# Changing a minibinder against a DUF3077 domain-containing protein

The target is a DUF3077 domain-containing protein from Pseudomonadaceae.

Target sequence: MANADDTTPPTPRPAGPRFIPLATTSQHSYFAPDAALFLRADAPDEALYDAAEDRMSAALDMLAVLERVDQDDAAIPNVFLICRALLLLISDAQSLYQAEHDRRRRRA

Starting binder: MEEELEELKEIKEEMKEIAEDPDPNSPENIIKMFNLGLEAREIMIEFKEKLAEGEDFNAEEIKEVLKALREPFQIYPDHFRQ

Predicted complex (target, then binder):
């Protein structure tokens, strides 16, 4: 849910809600009225990058663990379940990297 | 399965070329890098769906795909820090 309340200062700054829905496939409803995940509009660029990097690093660490575990045929369903978690992390990370980059471009 | 592996390897090579470009942070290269990351994610989704459908993978194939999935995402984040 975006804040409809206008708390924007009178100067010509980028217009936007105080919270911006995160465009990530880790939430199915980010474009409908049911978005649950948002970015604070004023979050520092470094905070966005750090959140993205933490999620991507976690995903990469899980992939490295999976690569090293001896998989037999019975382990395949576990790989499926873990891939679900990885896709949540990667989707969030990609959205956060893009949001940080887009904010920098608007300030330029 | 072989198609997905080949696509991931091509994505990795394209990401490496962008990282080695004389102007790696040009607007065009940033957009290319982001789109390559999305392509790699789509292939991961395809892999997950094939696992859900019960497609036969042996342990060797799983290891190859996991390695091929990991490599583009090791390059991708470094690009955005620069």
């Amino acid at each position: 849910m975006a804040n409809a309340d206008d708390t924007t200062p009178p100067t010509p700054r980028p217009a936007g809600p105080r919270f911006i829905p995160l465009a990530t496939t880790s939430q199915h409803s980010y474009f409908a009225p049911d978005a649950a995940l948002f970015l604070r509009a004023d979050a520092p660029d470094e905070a966005l990058y750090d959140a993205a990097e933490d999620r991507m690093s976690a995903a990469l660490d899980m992939l490295a663990v999976l690569e090293r575990v001896d998989q037999d045929d019975a382990a395949i369903p576990n790989v499926f379940l873990i891939c679900r978690a990885l896709l949540l992390l990667i989707s969030d990370a990609q959205s956060l990297y893009q949001a940080e980059h887009d904010r920098r471009r608007r300030r330029a | 399965m072989e198609e997905e592996l080949e696509e991931l390897k091509e994505i990795k090579e394209e990401m490496k070329e962008i990282a080695e470009d004389p102007d790696p942070n040009s607007p065009e290269n940033i957009i290319k890098m982001f789109n390559l990351g999305l392509e790699a994610r789509e292939i991961m989704i395809e892999f997950k769906e094939k696992l859900a459908e019960g497609e036969d993978f042996n342990a060797e194939e799983i290891k190859e795909v996991l390695k091929a999935l990991r490599e583009p995402f090791q390059i991708y984040p470094d690009h955005f820090r620069q």

Every structure here, and every gain, loss or tie in binding, is computed rather than measured.

1. The starting binder is our first reference, the design to beat. In R41E+F57M+Y76H, binder Arg41 (helix 2) originally lies against target Ile90 and hydrogen-bonds to Ser91, loop residue Phe57 grazes target Asp73 and Ile76, and Tyr76 (helix 3) rests on target Met56, Gln94 and Tyr97. With these changes in place, the target is predicted to be engaged far worse than by the reference. No reliable bound structure emerges. Reversing a charge and shrinking an aromatic ring could each be costly, but their effects cannot be separated.

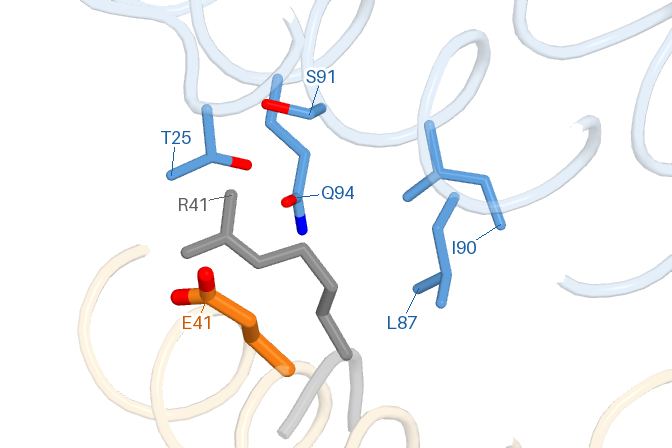
R41E overlaid on the reference pose near target Ile90, Ser91 and Gln94, with the old side chain gray, the new one orange and target residues blue. Only one of the repeated predictions is pictured each time, with dashes for its possible hydrogen bonds; the discussion ignores those that don't recur across predictions.

2. Y76H+F80V changes two aromatics in binder helix 3: Tyr76, which meets target Met56, Gln94 and Tyr97, and Phe80, which also meets Tyr97. Predicted affinity falls steeply, and the binder cannot be placed with confidence. Both replacements are smaller and probably leave target Tyr97 poorly covered. Y76H is common to both losses so far, which makes it a suspect, though it is never tested alone.

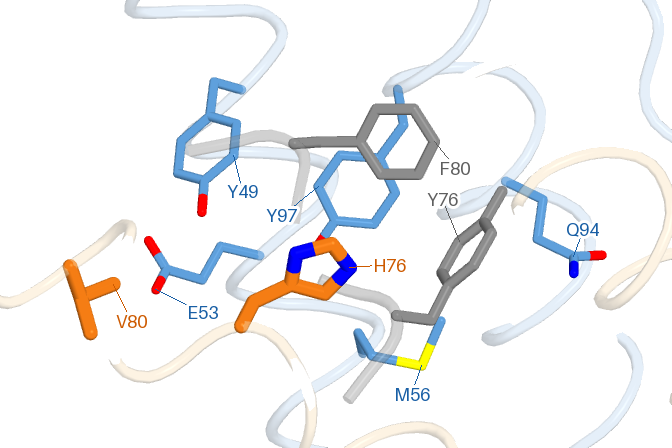
Y76H+F80V overlaid on the reference pose near target Met56, Gln94 and Tyr97.

3. M44Q replaces a methionine in binder helix 2 that nestles among target Cys83, Leu86, Leu87 and Ile90. Put simply, the change is predicted to make the binder stick far less tightly, with no dependable complex. Glutamine is about as long as methionine, so polarity is the likely problem: its amide would give up water for a greasy patch with few hydrogen-bond partners.

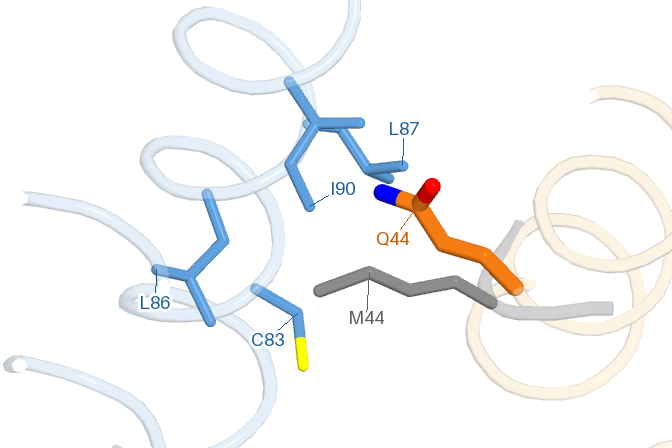
M44Q overlaid on the reference pose among target Cys83, Leu86, Leu87 and Ile90.

4. L38Y alters a helix 2 leucine that only brushes target Gln94. The binder is now expected to bind more avidly, and this variant becomes the reference. Tyr38 settles against Gln94, although binder Arg41 loses touch with target Ile90. The broad ring probably covers surface that leucine could hardly reach, and its hydroxyl suits the polar surroundings.

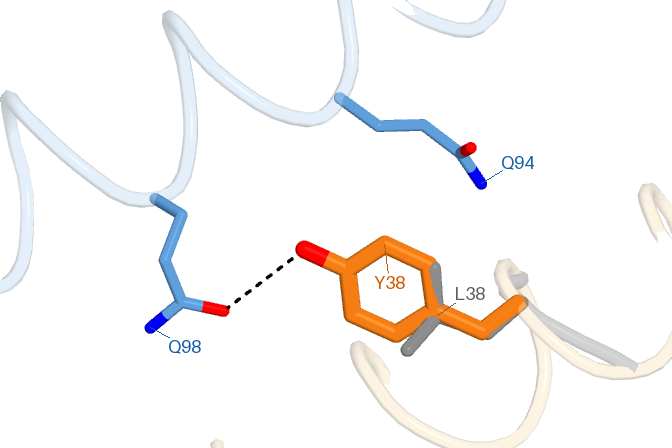
L38Y beside target Gln94 and Gln98.

5. K48R changes a helix 2 lysine lying across target Phe80, Cys83, Arg84 and Leu87. With it in place, the modelled binder engages the target about as well as the reference, which stands. Arg48 hydrogen-bonds to the backbone of target Phe80, but leaves Leu87 and brings its positive charge close to Arg84. These effects may cancel.

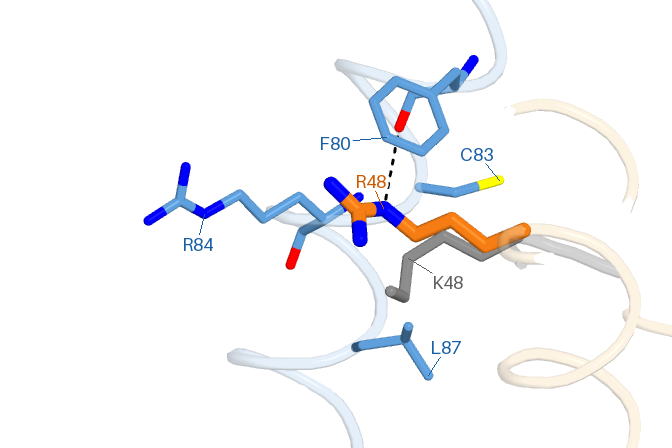
K48R with target Phe80, Cys83, Arg84 and Leu87.

6. K63N replaces a helix 3 lysine that makes only glancing contact with target Glu67, Val69 and Asp70. Computed affinity drops sharply, no trustworthy pose is found, and the change is discarded. Such faint contacts do not explain so large a loss. Lysine may supply useful charge near the acidic residues, or asparagine, a poor helix former, may unsettle the binder.

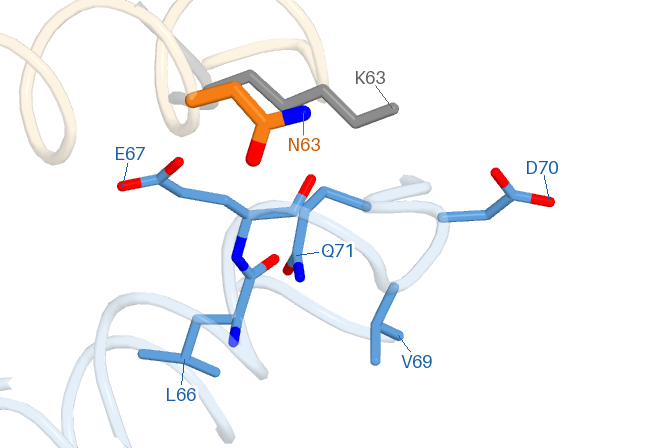
K63N overlaid on the reference pose near target Glu67, Val69 and Asp70.

7. R41Y+F47L changes binder Arg41, which hydrogen-bonds to target Ser91, and Phe47, further along helix 2, which sits on target Val79 and Cys83. The pair is predicted to make the binder stick much less tightly, and it yields no credible complex. A rigid tyrosine may be unable to mimic arginine's flexible reach, while leucine may underfill the space left by phenylalanine. Either could be responsible, and neither is kept.

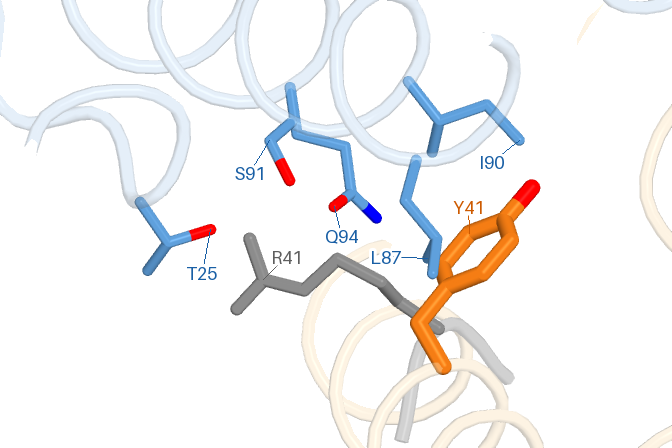
R41Y overlaid on the reference pose near target Ile90, Ser91 and Gln94.

8. Y38F+K48Y+Q74D changes binder Tyr38, against target Gln94; Lys48, across target Phe80, Cys83, Arg84 and Leu87; and helix 3 Gln74, against target Leu60. The binder is expected to bind far less avidly, so the reference holds. Phe38 keeps Gln94 and adds Thr25, and Tyr48 keeps the lysine's partners, but Asp74 scarcely reaches Leu60. Binder Met44, Leu51 and Ile62 also lose hydrophobic contacts. A short, charged side chain beside a leucine is a plausible cause, as are the missing hydroxyl at 38 and the bulk at 48.

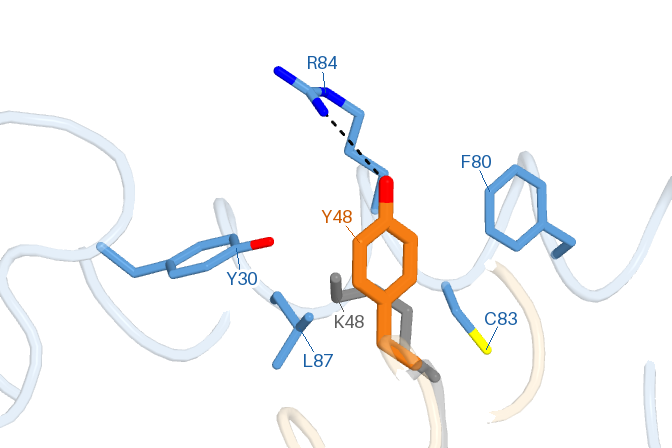
K48Y with target Phe80, Cys83, Arg84 and Leu87.

9. F34L+I62V trims binder Phe34 (helix 2), which touches target Tyr97, Gln98 and His101, and Ile62 (helix 3), which touches target Gln71, Ile76 and Val79. Predicted engagement matches the reference, and the variant is set aside. Leu34 retains the ring's partners, while Val62 gives up only Gln71. Both sites appear to tolerate a smaller hydrophobic residue.

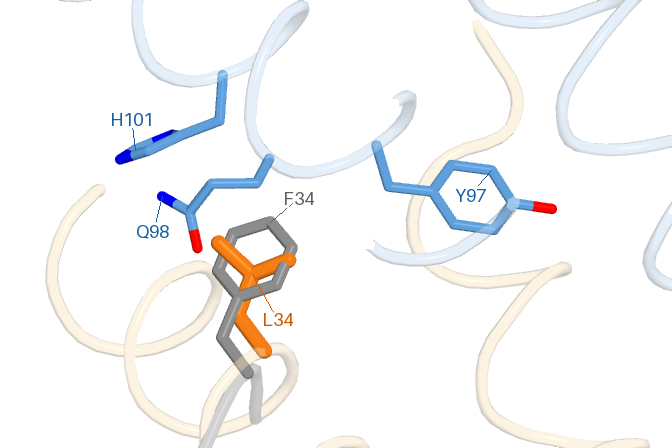
F34L with target Tyr97, Gln98 and His101.

10. F34L+K48R again changes binder Phe34, beside target Tyr97, Gln98 and His101, this time with Lys48, beside target Phe80, Cys83, Arg84 and Leu87. Affinity will probably increase, according to the calculation, and this becomes the reference. Leu34 keeps its partners, and Arg48 again bonds to the backbone of target Phe80. Elsewhere, binder Arg41 regains target Ile90 and Arg81 adds salt bridges to target Glu46 and Asp50, while Met44 loses Cys83. Neither change helped in its earlier variant, so together they may seat the binder a little differently.

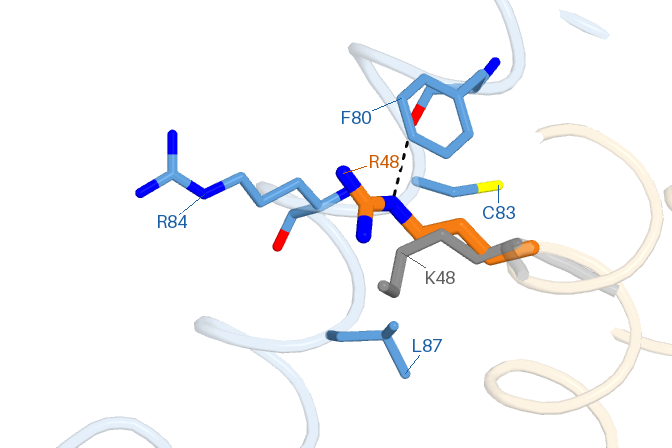
K48R, from F34L+K48R, with target Phe80, Cys83, Arg84 and Leu87.

11. I62V+P77F changes two helix 3 residues: Ile62, now touching target Ile76, and Pro77, touching target Met56 and Tyr97. The modelled binder sticks about as before, so neither is adopted. Val62 reaches Ile76 and Val79, and Phe77 leaves Tyr97 to spread across target Glu53, Met56, Ser57 and Leu60. Binder Arg81 loses its bridges to Glu46 and Asp50, which may offset the ring's wider coverage.

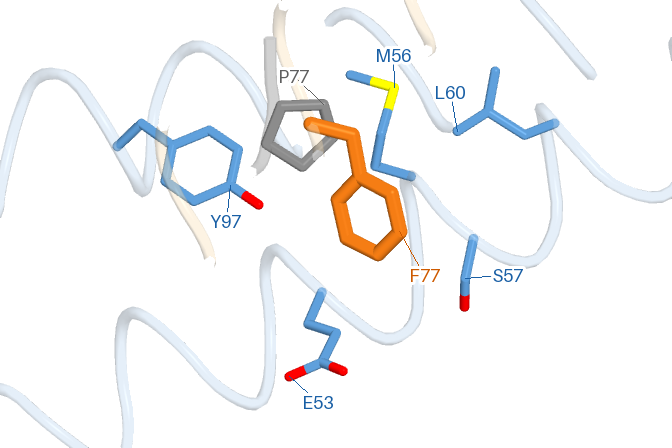
P77F with target Glu53, Met56, Ser57, Leu60 and Tyr97.

12. E28A+P77F changes helix 2 Glu28, which has no lasting target contact, and Pro77, on target Met56 and Tyr97. The binder may well bind just as before, the prediction suggests, and the reference stays. Ala28 also makes no steady contact. Phe77 covers the same patch as last time and Arg81 sheds the same bridges, so the trade seems to come with P77F.

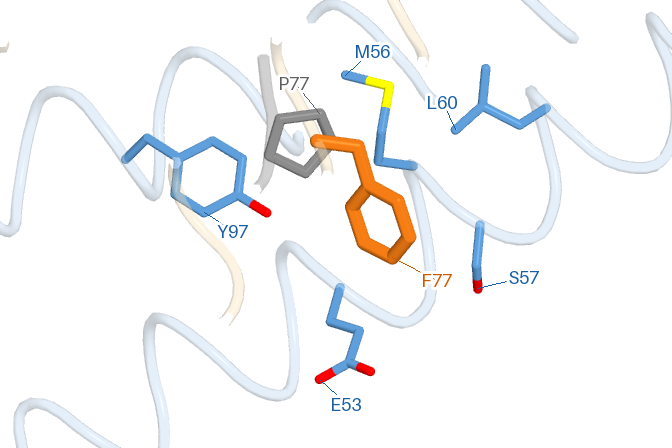
P77F, from E28A+P77F, near target Met56, Ser57 and Leu60.

13. N58T changes a binder loop residue with no persistent partner on the target. With it in place, the target is predicted to be engaged as well as by the reference, and the change is not kept. Thr58 finds no partner either, so this swap of small polar residues probably goes unfelt at the interface.

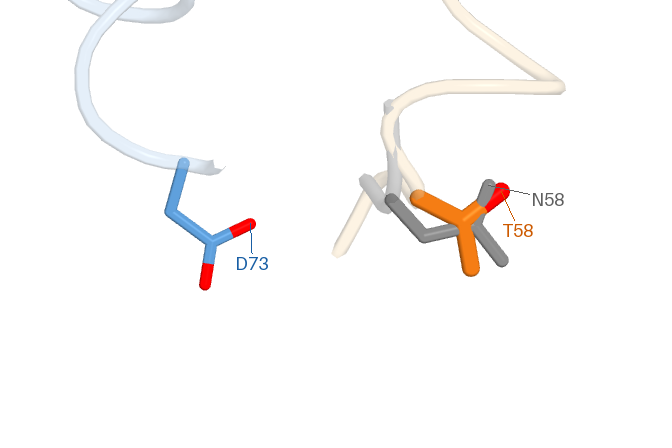
N58T near target Asp73.

14. E60A+P77F changes helix 3 Glu60, which has no regular target contact, and Pro77, against target Met56 and Tyr97. Predicted affinity stays put, as does the reference. Ala60 remains out of contact and Phe77 takes its familiar place. Binder Arg81 now loses its bridge to target Glu53 as well as those to Glu46 and Asp50, again suggesting an exchange of salt bridges for packing.

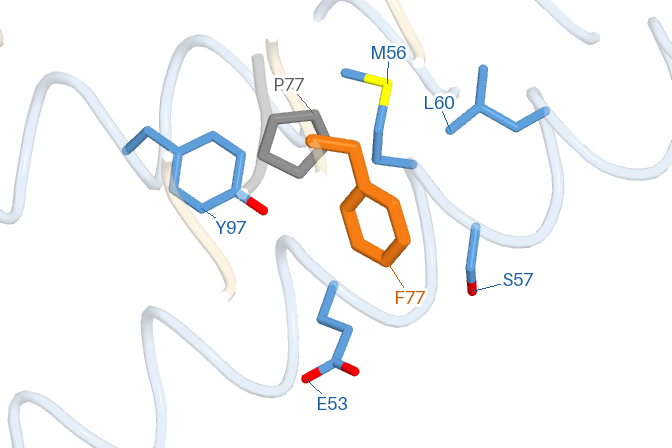
P77F, from E60A+P77F, near target Glu53, Met56 and Leu60.

15. I31D+L66I+P77F changes binder Ile31 (helix 2), against target His101; binder Leu66 (helix 3), against the target's own Leu66; and Pro77, against target Met56 and Tyr97. Put simply, the variant is predicted to stick more tightly, and it becomes the reference. Asp31 hydrogen-bonds to His101 and forms a salt bridge with target Arg105. Ile66 touches target Leu63, Leu66 and Glu67, while Phe77 sits as before. Since P77F gave no gain in its earlier pairings, the new charge pair or the broader fit at 66 probably contributes, but neither is isolated.

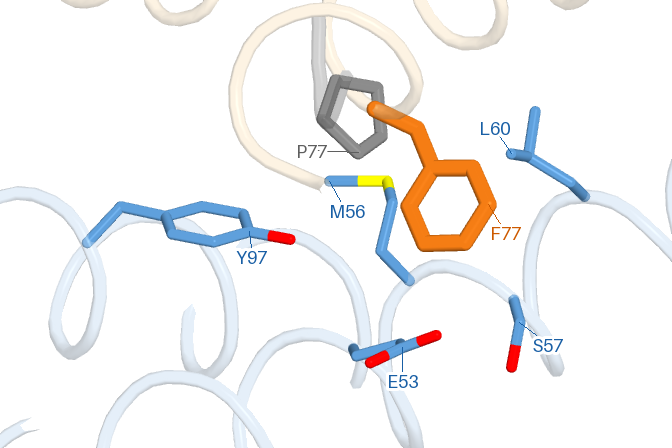
P77F, from I31D+L66I+P77F, with target Glu53, Met56, Ser57 and Leu60.

16. M44L+K67R changes binder Met44, among target Cys83, Leu86, Leu87 and Ile90, and helix 3 Lys67, against target Glu67. The binder is expected to bind just as avidly, and the reference is retained. Leu44 keeps only Cys83 and Leu87, while Arg67 makes a salt bridge to Glu67. The bridge may offset lost packing, but the contrast with M44Q suggests that position 44 chiefly needs to be hydrophobic.

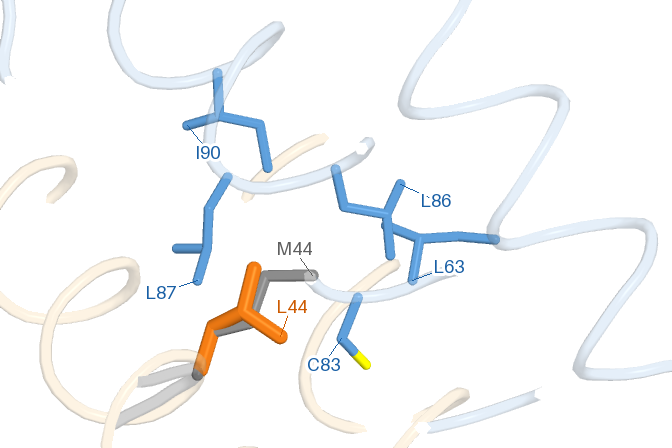
M44L with target Cys83, Leu86, Leu87 and Ile90.

17. P27N+K67R+F80M changes helix 2 Pro27, which skims target His101; Lys67, against target Glu67; and binder Phe80, against target Tyr97. Computed engagement is level with the reference, so none is carried forward. Asn27 meets target His101 and Arg105, Arg67 again bridges to Glu67, and Met80 keeps Tyr97 while its backbone hydrogen-bonds to target Tyr49. These exposed polar contacts may add little because water competes for them.

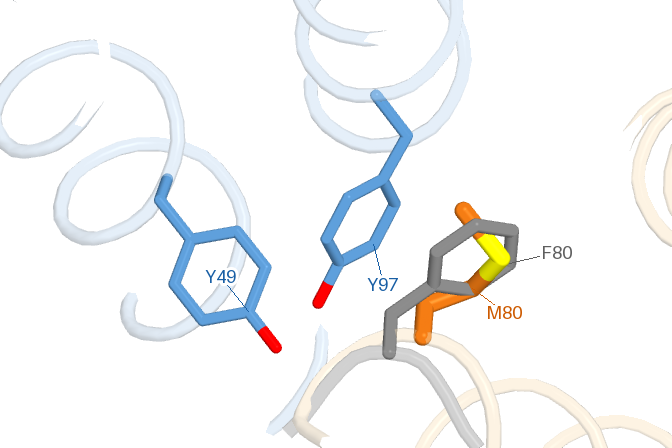
F80M with target Tyr49 and Tyr97.

18. E60A+F80M changes binder Glu60, still without a steady partner, and Phe80, on target Tyr97. Predicted affinity is essentially unchanged, and the reference stands. Ala60 stays out of contact, and Met80 lies against Tyr97 without the bond to Tyr49. A long hydrophobic side chain seems an adequate substitute for the ring.

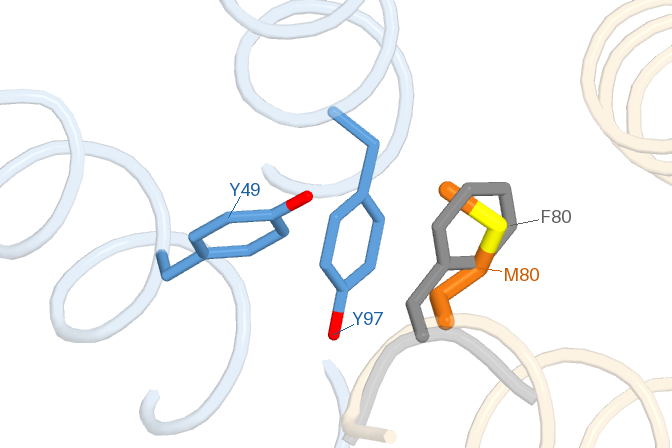
F80M, from E60A+F80M, near target Tyr49 and Tyr97.

The best design overall is variant 15, which carries I31D+F34L+L38Y+K48R+L66I+P77F. It is predicted to bind far better than the starting binder, with a confidently modelled interface.

Final binder: MEEELEELKEIKEEMKEIAEDPDPNSPENIDKMLNLGYEAREIMIEFREKLAEGEDFNAEEIKEVIKALREPFQIYFDHFRQ

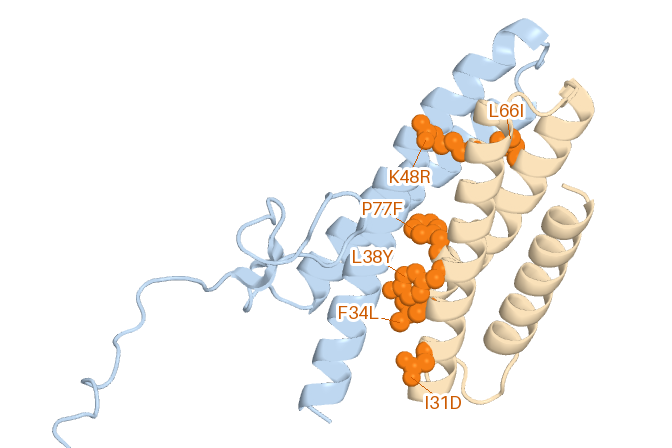
The whole final complex, with the target pale blue, the binder pale orange and side chains that differ from the start as orange spheres.

The predictions favor a binder whose helices 2 and 3 lay hydrophobic side chains along the target's helices. Position 44 needs methionine, or perhaps leucine, at target Cys83 and Leu87, flanked by binder Phe47 and Leu51. Isoleucine or valine at 62 suits target Ile76 and Val79, and Ile66 fits beside target Leu63 and Leu66. Binder Phe73, Tyr76 and Phe77 cover target Met56, with phenylalanine or methionine at 80 and leucine or phenylalanine at 34 against target Tyr97.

Around this core, the favored design matches polar partners: binder Asp31 with target His101 and Arg105, Tyr38 with Gln94 and Gln98, Arg41 with Ser91 and Gln94, Arg48 with the backbone of target Phe80, and Arg70 with Glu67. Changes at binder positions 28, 58 and 60 appear to matter little.

The predictions argue most directly against glutamine at 44 and asparagine at 63. They also caution against replacing Arg41, shrinking Phe47 or Tyr76, and placing valine at 80, tyrosine at 48, phenylalanine at 38 or aspartate at 74, although each of those warnings rests on changes made in combination.